# Side-chain changes in a minibinder for a polymorphic toxin type 30 protein

The starting design was an 87-residue minibinder against a polymorphic toxin type 30 domain-containing protein from Bacillota, possibly represented here by a single domain. Nothing was measured: all structures and effects on binding are model predictions.

Target sequence: MEILIRGTTVDDIISRVPAYAERRELIPVKGKVEAGFEYKWIQNEETWRVRVHGPDPTAIGSNARNNWIVRVQKGKKSLDSNGNWHTGGIYKKESPYYSEEIINDTHIPIQALRRII

Starting design: MEFEDLDSLLAYLKSKYGKKDKKKFRKQLEKFYNAVLKAKEKDSDDDDEYVKFPDDDVEYLVDLQDDGKTPEEALNEIEKMLEEIDQ

A model of the two together, with the target as the first chain:
Amino acid sequence: MEILIRGTTVDDIISRVPAYAERRELIPVKGKVEAGFEYKWIQNEETWRVRVHGPDPTAIGSNARNNWIVRVQKGKKSLDSNGNWHTGGIYKKESPYYSEEIINDTHIPIQALRRII
Amino acid sequence: MEFEDLDSLLAYLKSKYGKKDKKKFRKQLEKFYNAVLKAKEKDSDDDDEYVKFPDDDVEYLVDLQDDGKTPEEALNEIEKMLEEIDQ
Repeated sequence: MEILIRGTTVDDIISRVPAYAERRELIPVKGKVEAGFEYKWIQNEETWRVRVHGPDPTAIGSNARNNWIVRVQKGKKSLDSNGNWHTGGIYKKESPYYSEEIINDTHIPIQALRRII
Repeated sequence: MEFEDLDSLLAYLKSKYGKKDKKKFRKQLEKFYNAVLKAKEKDSDDDDEYVKFPDDDVEYLVDLQDDGKTPEEALNEIEKMLEEIDQ
């Protein structure tokens, strides 16, 4: 699945998810992520996840702190805003791949629709 | 069922058990501590990195691939909460 992510709305993202994908709501937590959901499915023997959530004031990264964001994952890899895939090692401080900049860029700002609730 | 980060699950435990039953709250914090340790030990790009926390008949998940509180920070906070309960 390829997603046009900059300027993309929540509805545009949902329209690109396979109809058979399983949707789960994120449990709202006041003062943190208060709205969100994840679609999960298997395609070509890989687990795909598309997660959307509202701004998290406690997030270290500015994208997730200030915006509704989408995350796209294929297996353990995360997609950045330029369409590049990154290993899960970006999240592990002891890994040579650790990068707070790339972590932030895999939380891609989107436009939230008025009725996301 | 899924929480966005470790802090969110901690807030859930505090809300559900923290004022009602100190003994149960302590037990659930210890259980969560151990669940985070197990997930942290699975340091691999090849494995799912979820904390799995059963509570009643529901299994709650937290994905460790997040830019929130690290597992080490969560473990430290849980230790502080356990010390406060024991006072």

The binder's first residues lay along target L26 and I27, with a backbone hydrogen bond from E2 to I27. Binder E4, D63 and D66 formed salt bridges with target R51, R49 and R71, respectively. Further along, binder Q65 rested on target Y91, and binder D67 bonded to the backbone of target I60 and G61.

## 1. Q65→F

With Q65→F, the design was less likely to bind, by the model. The loop glutamine had hydrogen-bonded to target R71 through backbone and to target Q73, while leaning on target Y91. The variant could not be placed reliably. A bulky, nonpolar ring may fit this polar site poorly.

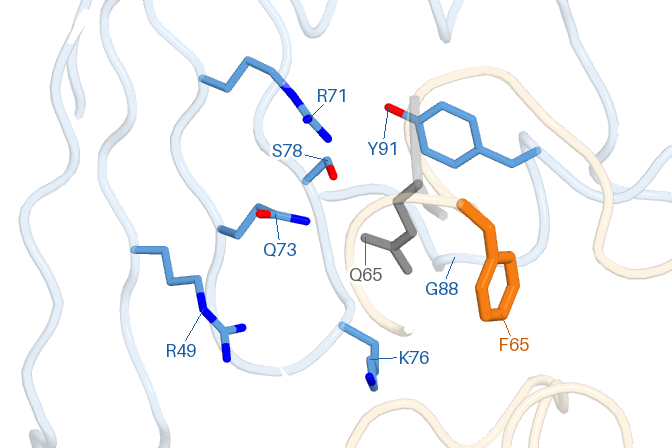
Q65→F near target R71, Q73 and Y91, with the old side chain gray, the new one orange and target residues blue. Dashes in these pictures mark polar contacts in a single prediction; only those that persist from model to model count as bonds in the text.

## 2. Y60→H

Y60→H left the predicted chance of binding about the same. Either ring, on the binder's second strand, lay against target I27, although the pose shifted. This contact apparently did not require tyrosine.

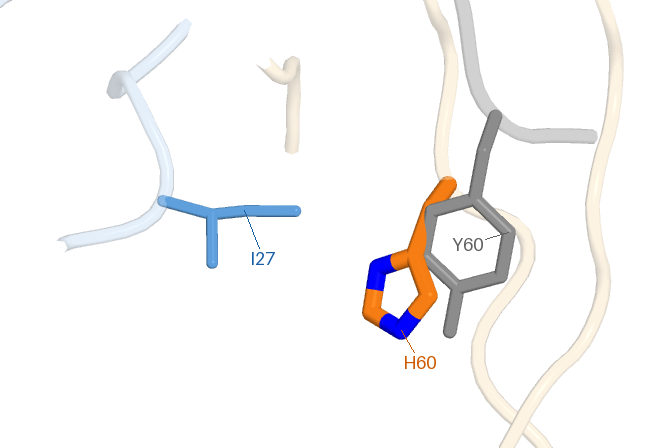
Y60→H beside target I27.

## 3. D45→E

The model found D45→E about as likely to bind as the starting design. Both acids only grazed target K76 from a binder loop, so the extra length probably offered little.

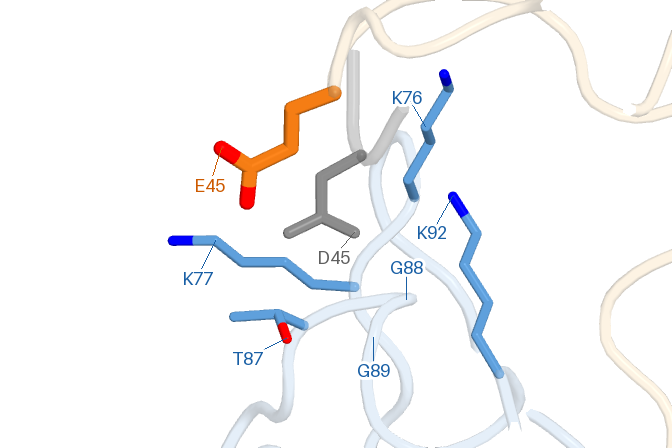
D45→E near target K76, T87 and K92.

## 4. A11→I

A11→I made binding more likely, by the model, and became the best design so far. Alanine, in the first helix, had scarcely reached target V29. Isoleucine nestled against both V29 and target K32. The larger nonpolar group plausibly filled a gap beside the valine and the lysine's hydrocarbon stem.

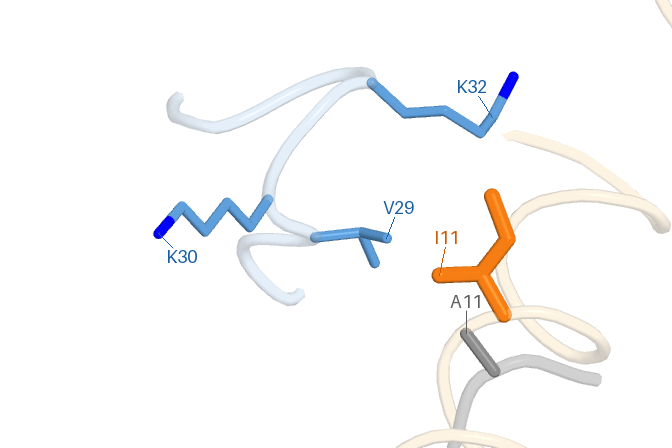
A11→I beside target V29 and K32.

## 5. E2→Y

After E2→Y, predicted binding was essentially unchanged, and A11→I alone was carried forward. Glutamate had paired with target R51 but sat near the like-charged target E38. Tyrosine spread across target R24, E25, L26, F37 and E38, keeping the backbone bonds. Wider packing and relief from repulsion may have been offset by the lost salt bridge.

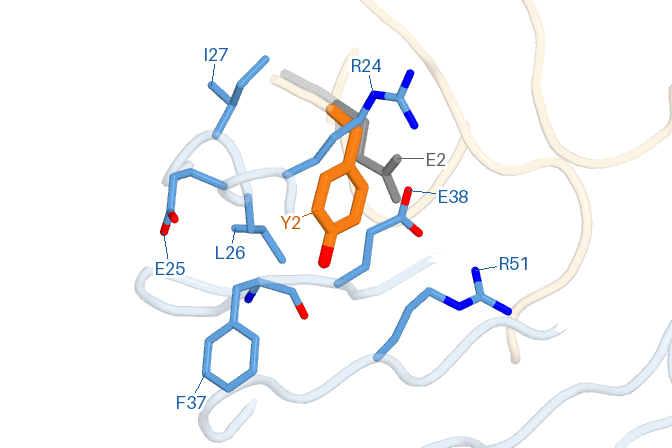
E2→Y among target R24, L26, F37, E38 and R51.

## 6. Y50→H

Y50→H was neither more nor less likely to bind, by the model. On the first strand, tyrosine had hydrogen-bonded to target E38 and R49, whereas histidine made no lasting contact. Those bonds seemed dispensable.

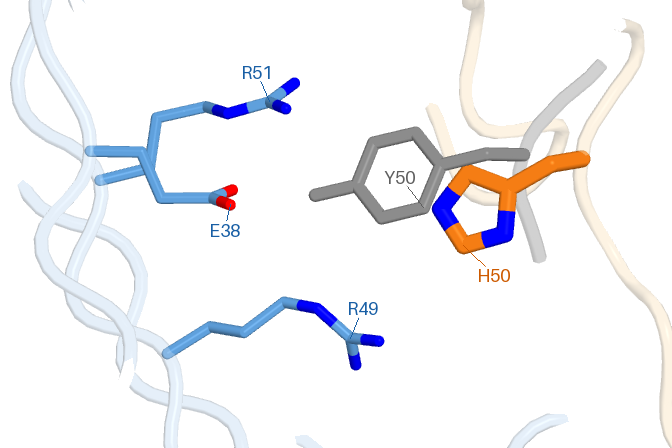
Y50→H near target E38, R49 and R51.

## 7. E49→K

The charge reversal E49→K made little difference to predicted binding. The loop glutamate had only brushed target R49, and lysine found no stable partner. Neighbouring binder D48 gained a salt bridge to R49, perhaps compensating.

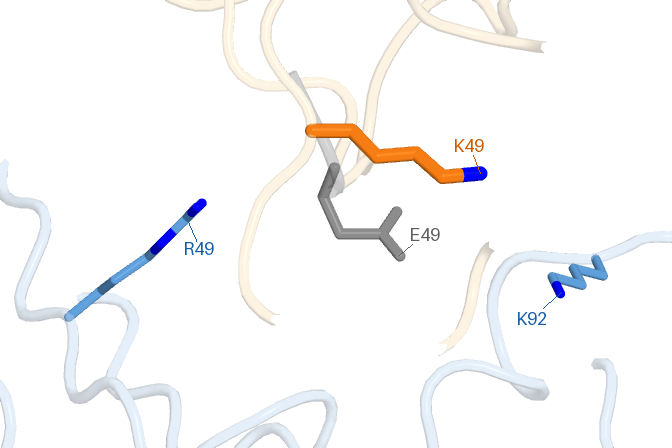
E49→K near target R49 and K92.

## 8. S8→T/L61→N/D63→A

S8→T/L61→N/D63→A was far less likely to bind, by the model. Binder S8 had touched target K32, and L61 had rested on target R24. Binder D63, on the second strand, had formed salt bridges with target R49 and R51. No trustworthy pose emerged for the variant. Removing an acid from these arginines was a plausible cause, but the changes were not separated.

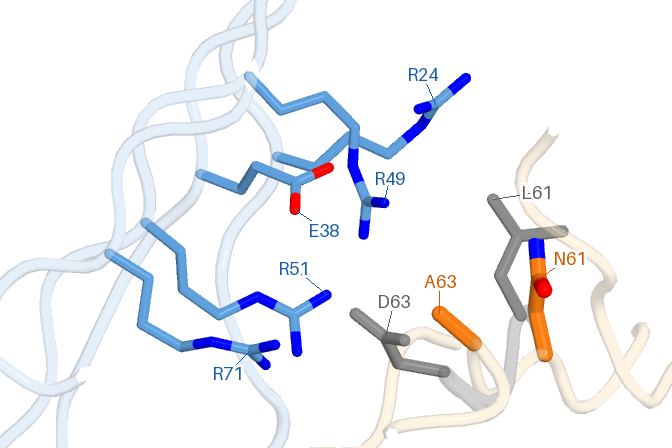
D63→A and L61→N, laid onto the earlier pose, near target R24, R49 and R51.

## 9. E4→R/D45→E/E73→K

The model judged E4→R/D45→E/E73→K less likely to bind. Arginine at binder position 4 kept contact with target V33 and H53 but traded a salt bridge with target R51 for one with target D56. Lysine at binder position 73, in the third helix, lost the pairing with target K93. Since D45→E had been neutral alone, the charge reversals were the likelier culprits on this basic surface.

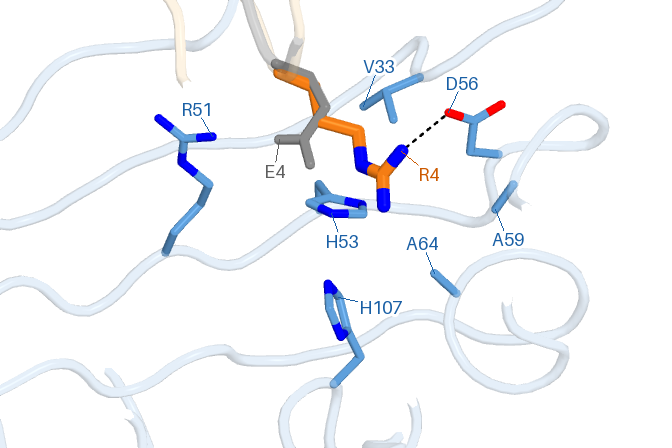
E4→R among target V33, R51, H53 and D56.

## 10. M1→F

M1→F lowered the predicted chance of binding. The terminal methionine had lain against target I27, and with phenylalanine the model was unsure where the binder sat. A rigid ring may adapt less well here than a flexible chain.

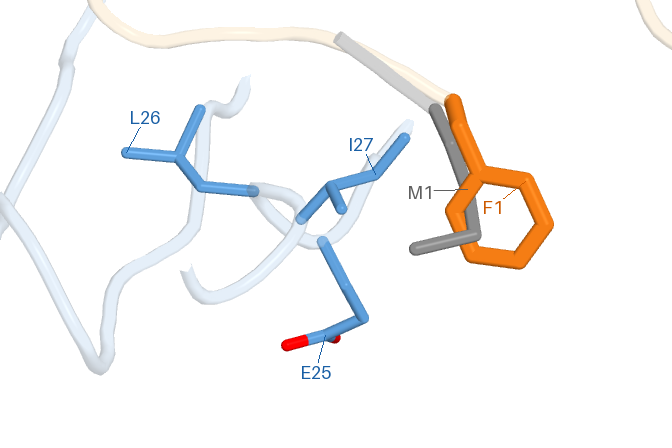
M1→F beside target E25, L26 and I27.

## 11. M1→I

With M1→I, binding was much less likely, by the model. Again no dependable pose replaced the one with methionine on target I27. Both substitutes were hydrophobic, suggesting that methionine's slender, unbranched shape mattered.

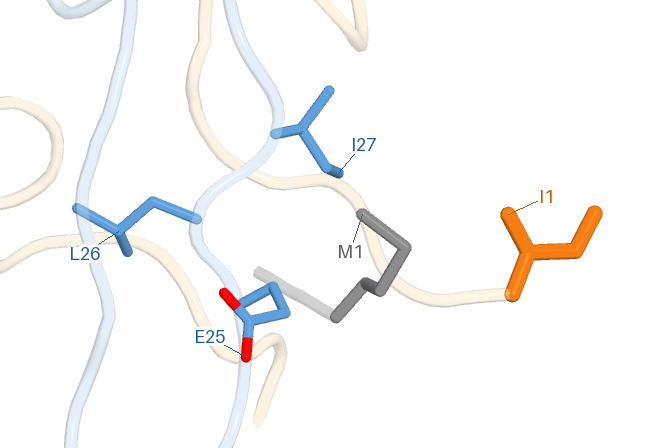
M1→I, laid onto the earlier pose, beside target E25, L26 and I27.

## 12. E2→Q/L61→E/Q65→N

E2→Q/L61→E/Q65→N was more likely to bind, by the model, and joined A11→I in the best design so far. Binder Q2 gave up the salt bridge to target R51 but hydrogen-bonded to target E38, replacing a like-charge encounter. Binder E61 formed a salt bridge with target R24, where leucine had only packed. The shorter N65 stayed on target Y91 but lost the bonds to target R71 and Q73. Better charge matching may explain the gain, though no single change could be credited.

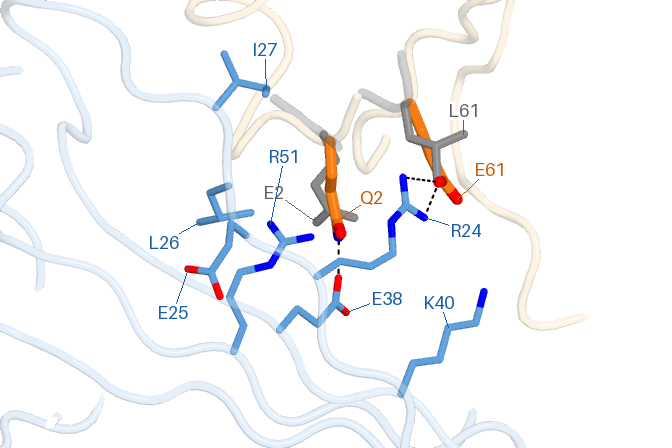
E2→Q and L61→E near target R24, L26, E38 and K40.

## 13. E61→P

E61→P left the design less likely to bind, by the model, than the best design so far. Proline still touched target R24, but the salt bridge disappeared and the pose moved. Proline also lacks a backbone NH, so disturbance of the binder's strand may have contributed.

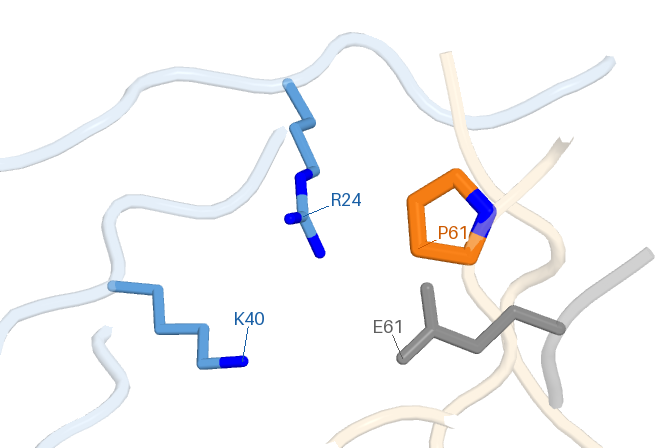
E61→P near target R24 and K40.

## 14. D45→W

Predicted binding became far less likely with D45→W. Aspartate had hardly touched target K76, and tryptophan made no consistent contact, so direct contacts did not explain the drop. Nearby, binder D46 lost its bond to target K76 and binder E49 its salt bridge to target K92. This acidic loop, which had tolerated glutamate, may have been unsettled by a large aromatic group.

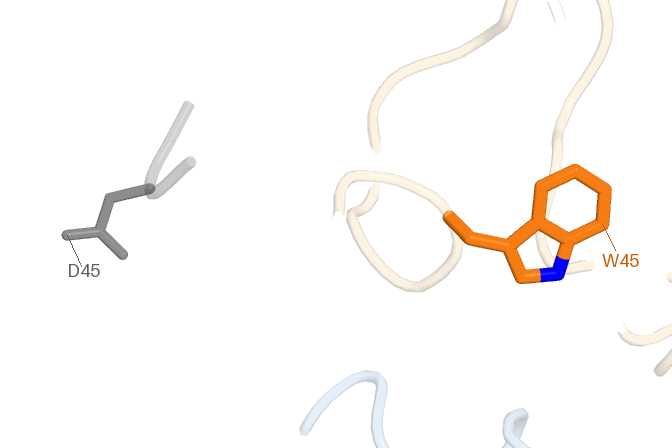
D45→W, with the old binder laid onto the new pose and no target residue close enough to draw.

## 15. S44→Q

S44→Q was about as likely to bind, by the model, as the best design so far. Both loop residues made a backbone hydrogen bond with target K76, probably leaving side-chain identity unimportant.

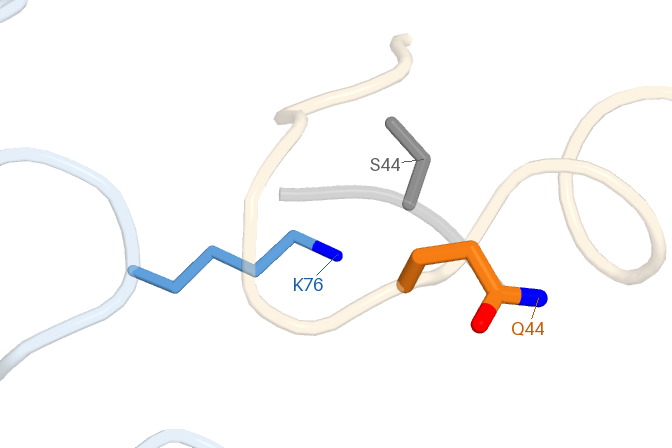
S44→Q beside target K76.

## 16. E73→D

The prediction hardly moved with E73→D, and the change was not kept. Aspartate formed a salt bridge with target K93, which glutamate had only skimmed in this background. That peripheral pairing apparently added little.

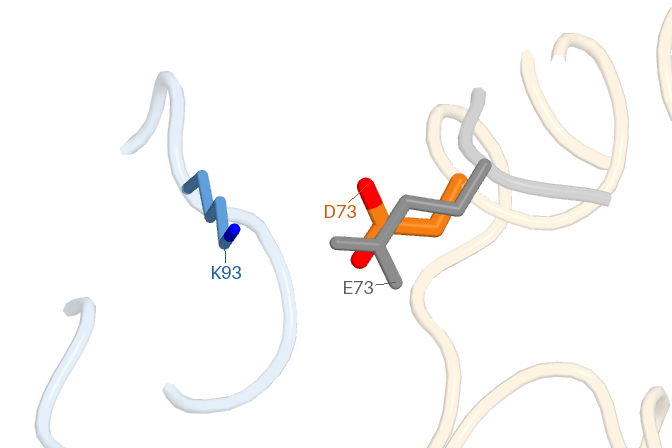
E73→D beside target K93.

## 17. Q2→W/D5→Q/D66→E

By the model, Q2→W/D5→Q/D66→E was much less likely to bind. Binder W2 covered a broader patch, including target R24, F37 and R51. Binder Q5 exchanged a salt bridge with target K32 for a hydrogen bond to target T58. Binder E66 retained its links to target R71 and H107 and added one to target Y91. Crowding or the lost charge might have hurt, but the contacts did not single out a cause.

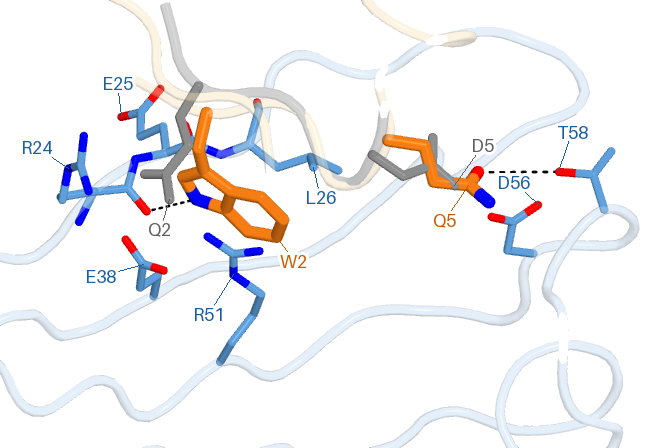
Q2→W and D5→Q near target R24, L26, E38, R51 and T58.

## 18. Q2→L

Q2→L raised the predicted chance of binding and gave the best design so far. Leucine lost the hydrogen bond to target E38 but kept the backbone bond to target I27, and packed against target R24, L26 and E38. Given tyrosine's neutral result, a medium aliphatic group seemed to suit this patch better than broad coverage did.

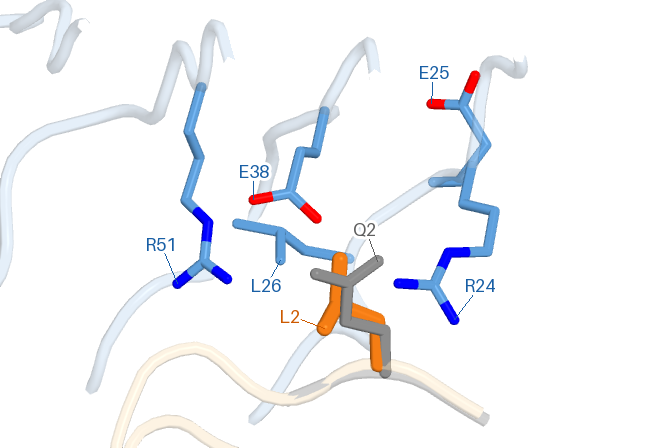
Q2→L among target R24, L26 and E38.

## 19. G68→T

The model found G68→T more likely to bind, and the change was kept. Glycine had made only glancing contact with target I60, whereas threonine settled against target A59. Added packing, and perhaps a stiffer loop beside binder D67, could explain the gain.

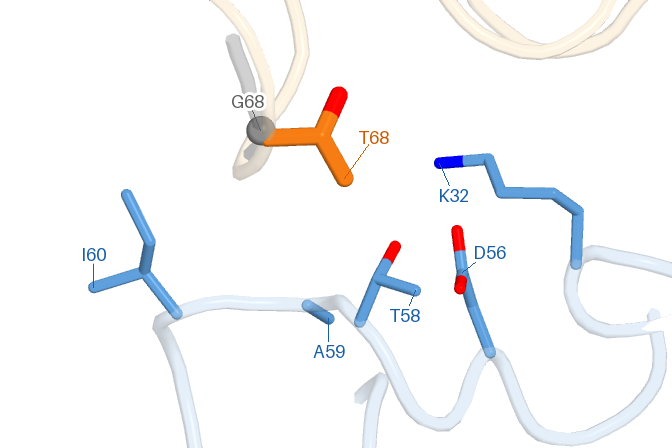
G68→T near target T58, A59 and I60.

## The final design

The best design overall carried E2→L/A11→I/L61→E/Q65→N/G68→T. By the model, it was far more likely to bind than the starting design, and its interface was predicted with confidence.

Final design: MLFEDLDSLLIYLKSKYGKKDKKKFRKQLEKFYNAVLKAKEKDSDDDDEYVKFPDDDVEYEVDLNDDTKTPEEALNEIEKMLEEIDQ

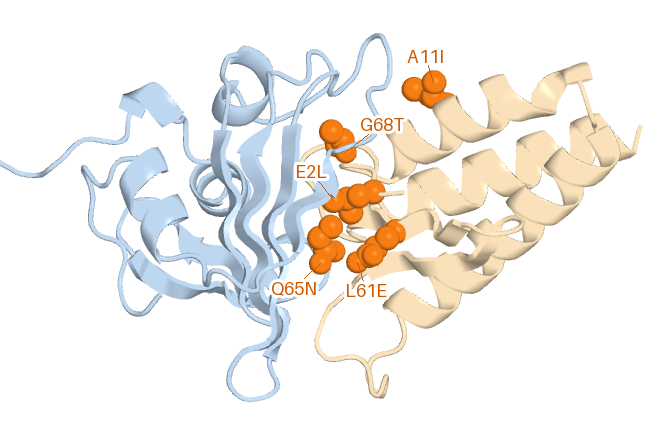
The final complex, with the target pale blue, the binder pale orange and side chains that differ from the start as orange spheres.

## What the predictions favor

The predictions favored well-fitted nonpolar side chains along the target's stretch from R24 to K32. These were binder M1 on target I27, L2 on target L26, and I11 on target V29 and K32. Across the interface, a small side chain at binder position 68 was preferred to glycine beside target A59.

The target's basic face appeared to want acids. In the final model, binder E61 paired with target R24, K40 and R49, binder E4 and D63 with target R51 and R71, and binder D66 with target R71. Binder D5 and D7 met target K32, while D67 held the target's I60 loop. Support for individual acids came mostly from contacts and combined changes. A polar amide suited binder position 65, beside target Y91.

The predictions argued against phenylalanine or isoleucine at binder position 1, tryptophan at 45, proline at 61 and phenylalanine at 65. Less certainly, they disfavored removing or reversing acids that face basic residues at the centre of the interface. Extra contacts alone did not reliably make predicted binding more likely.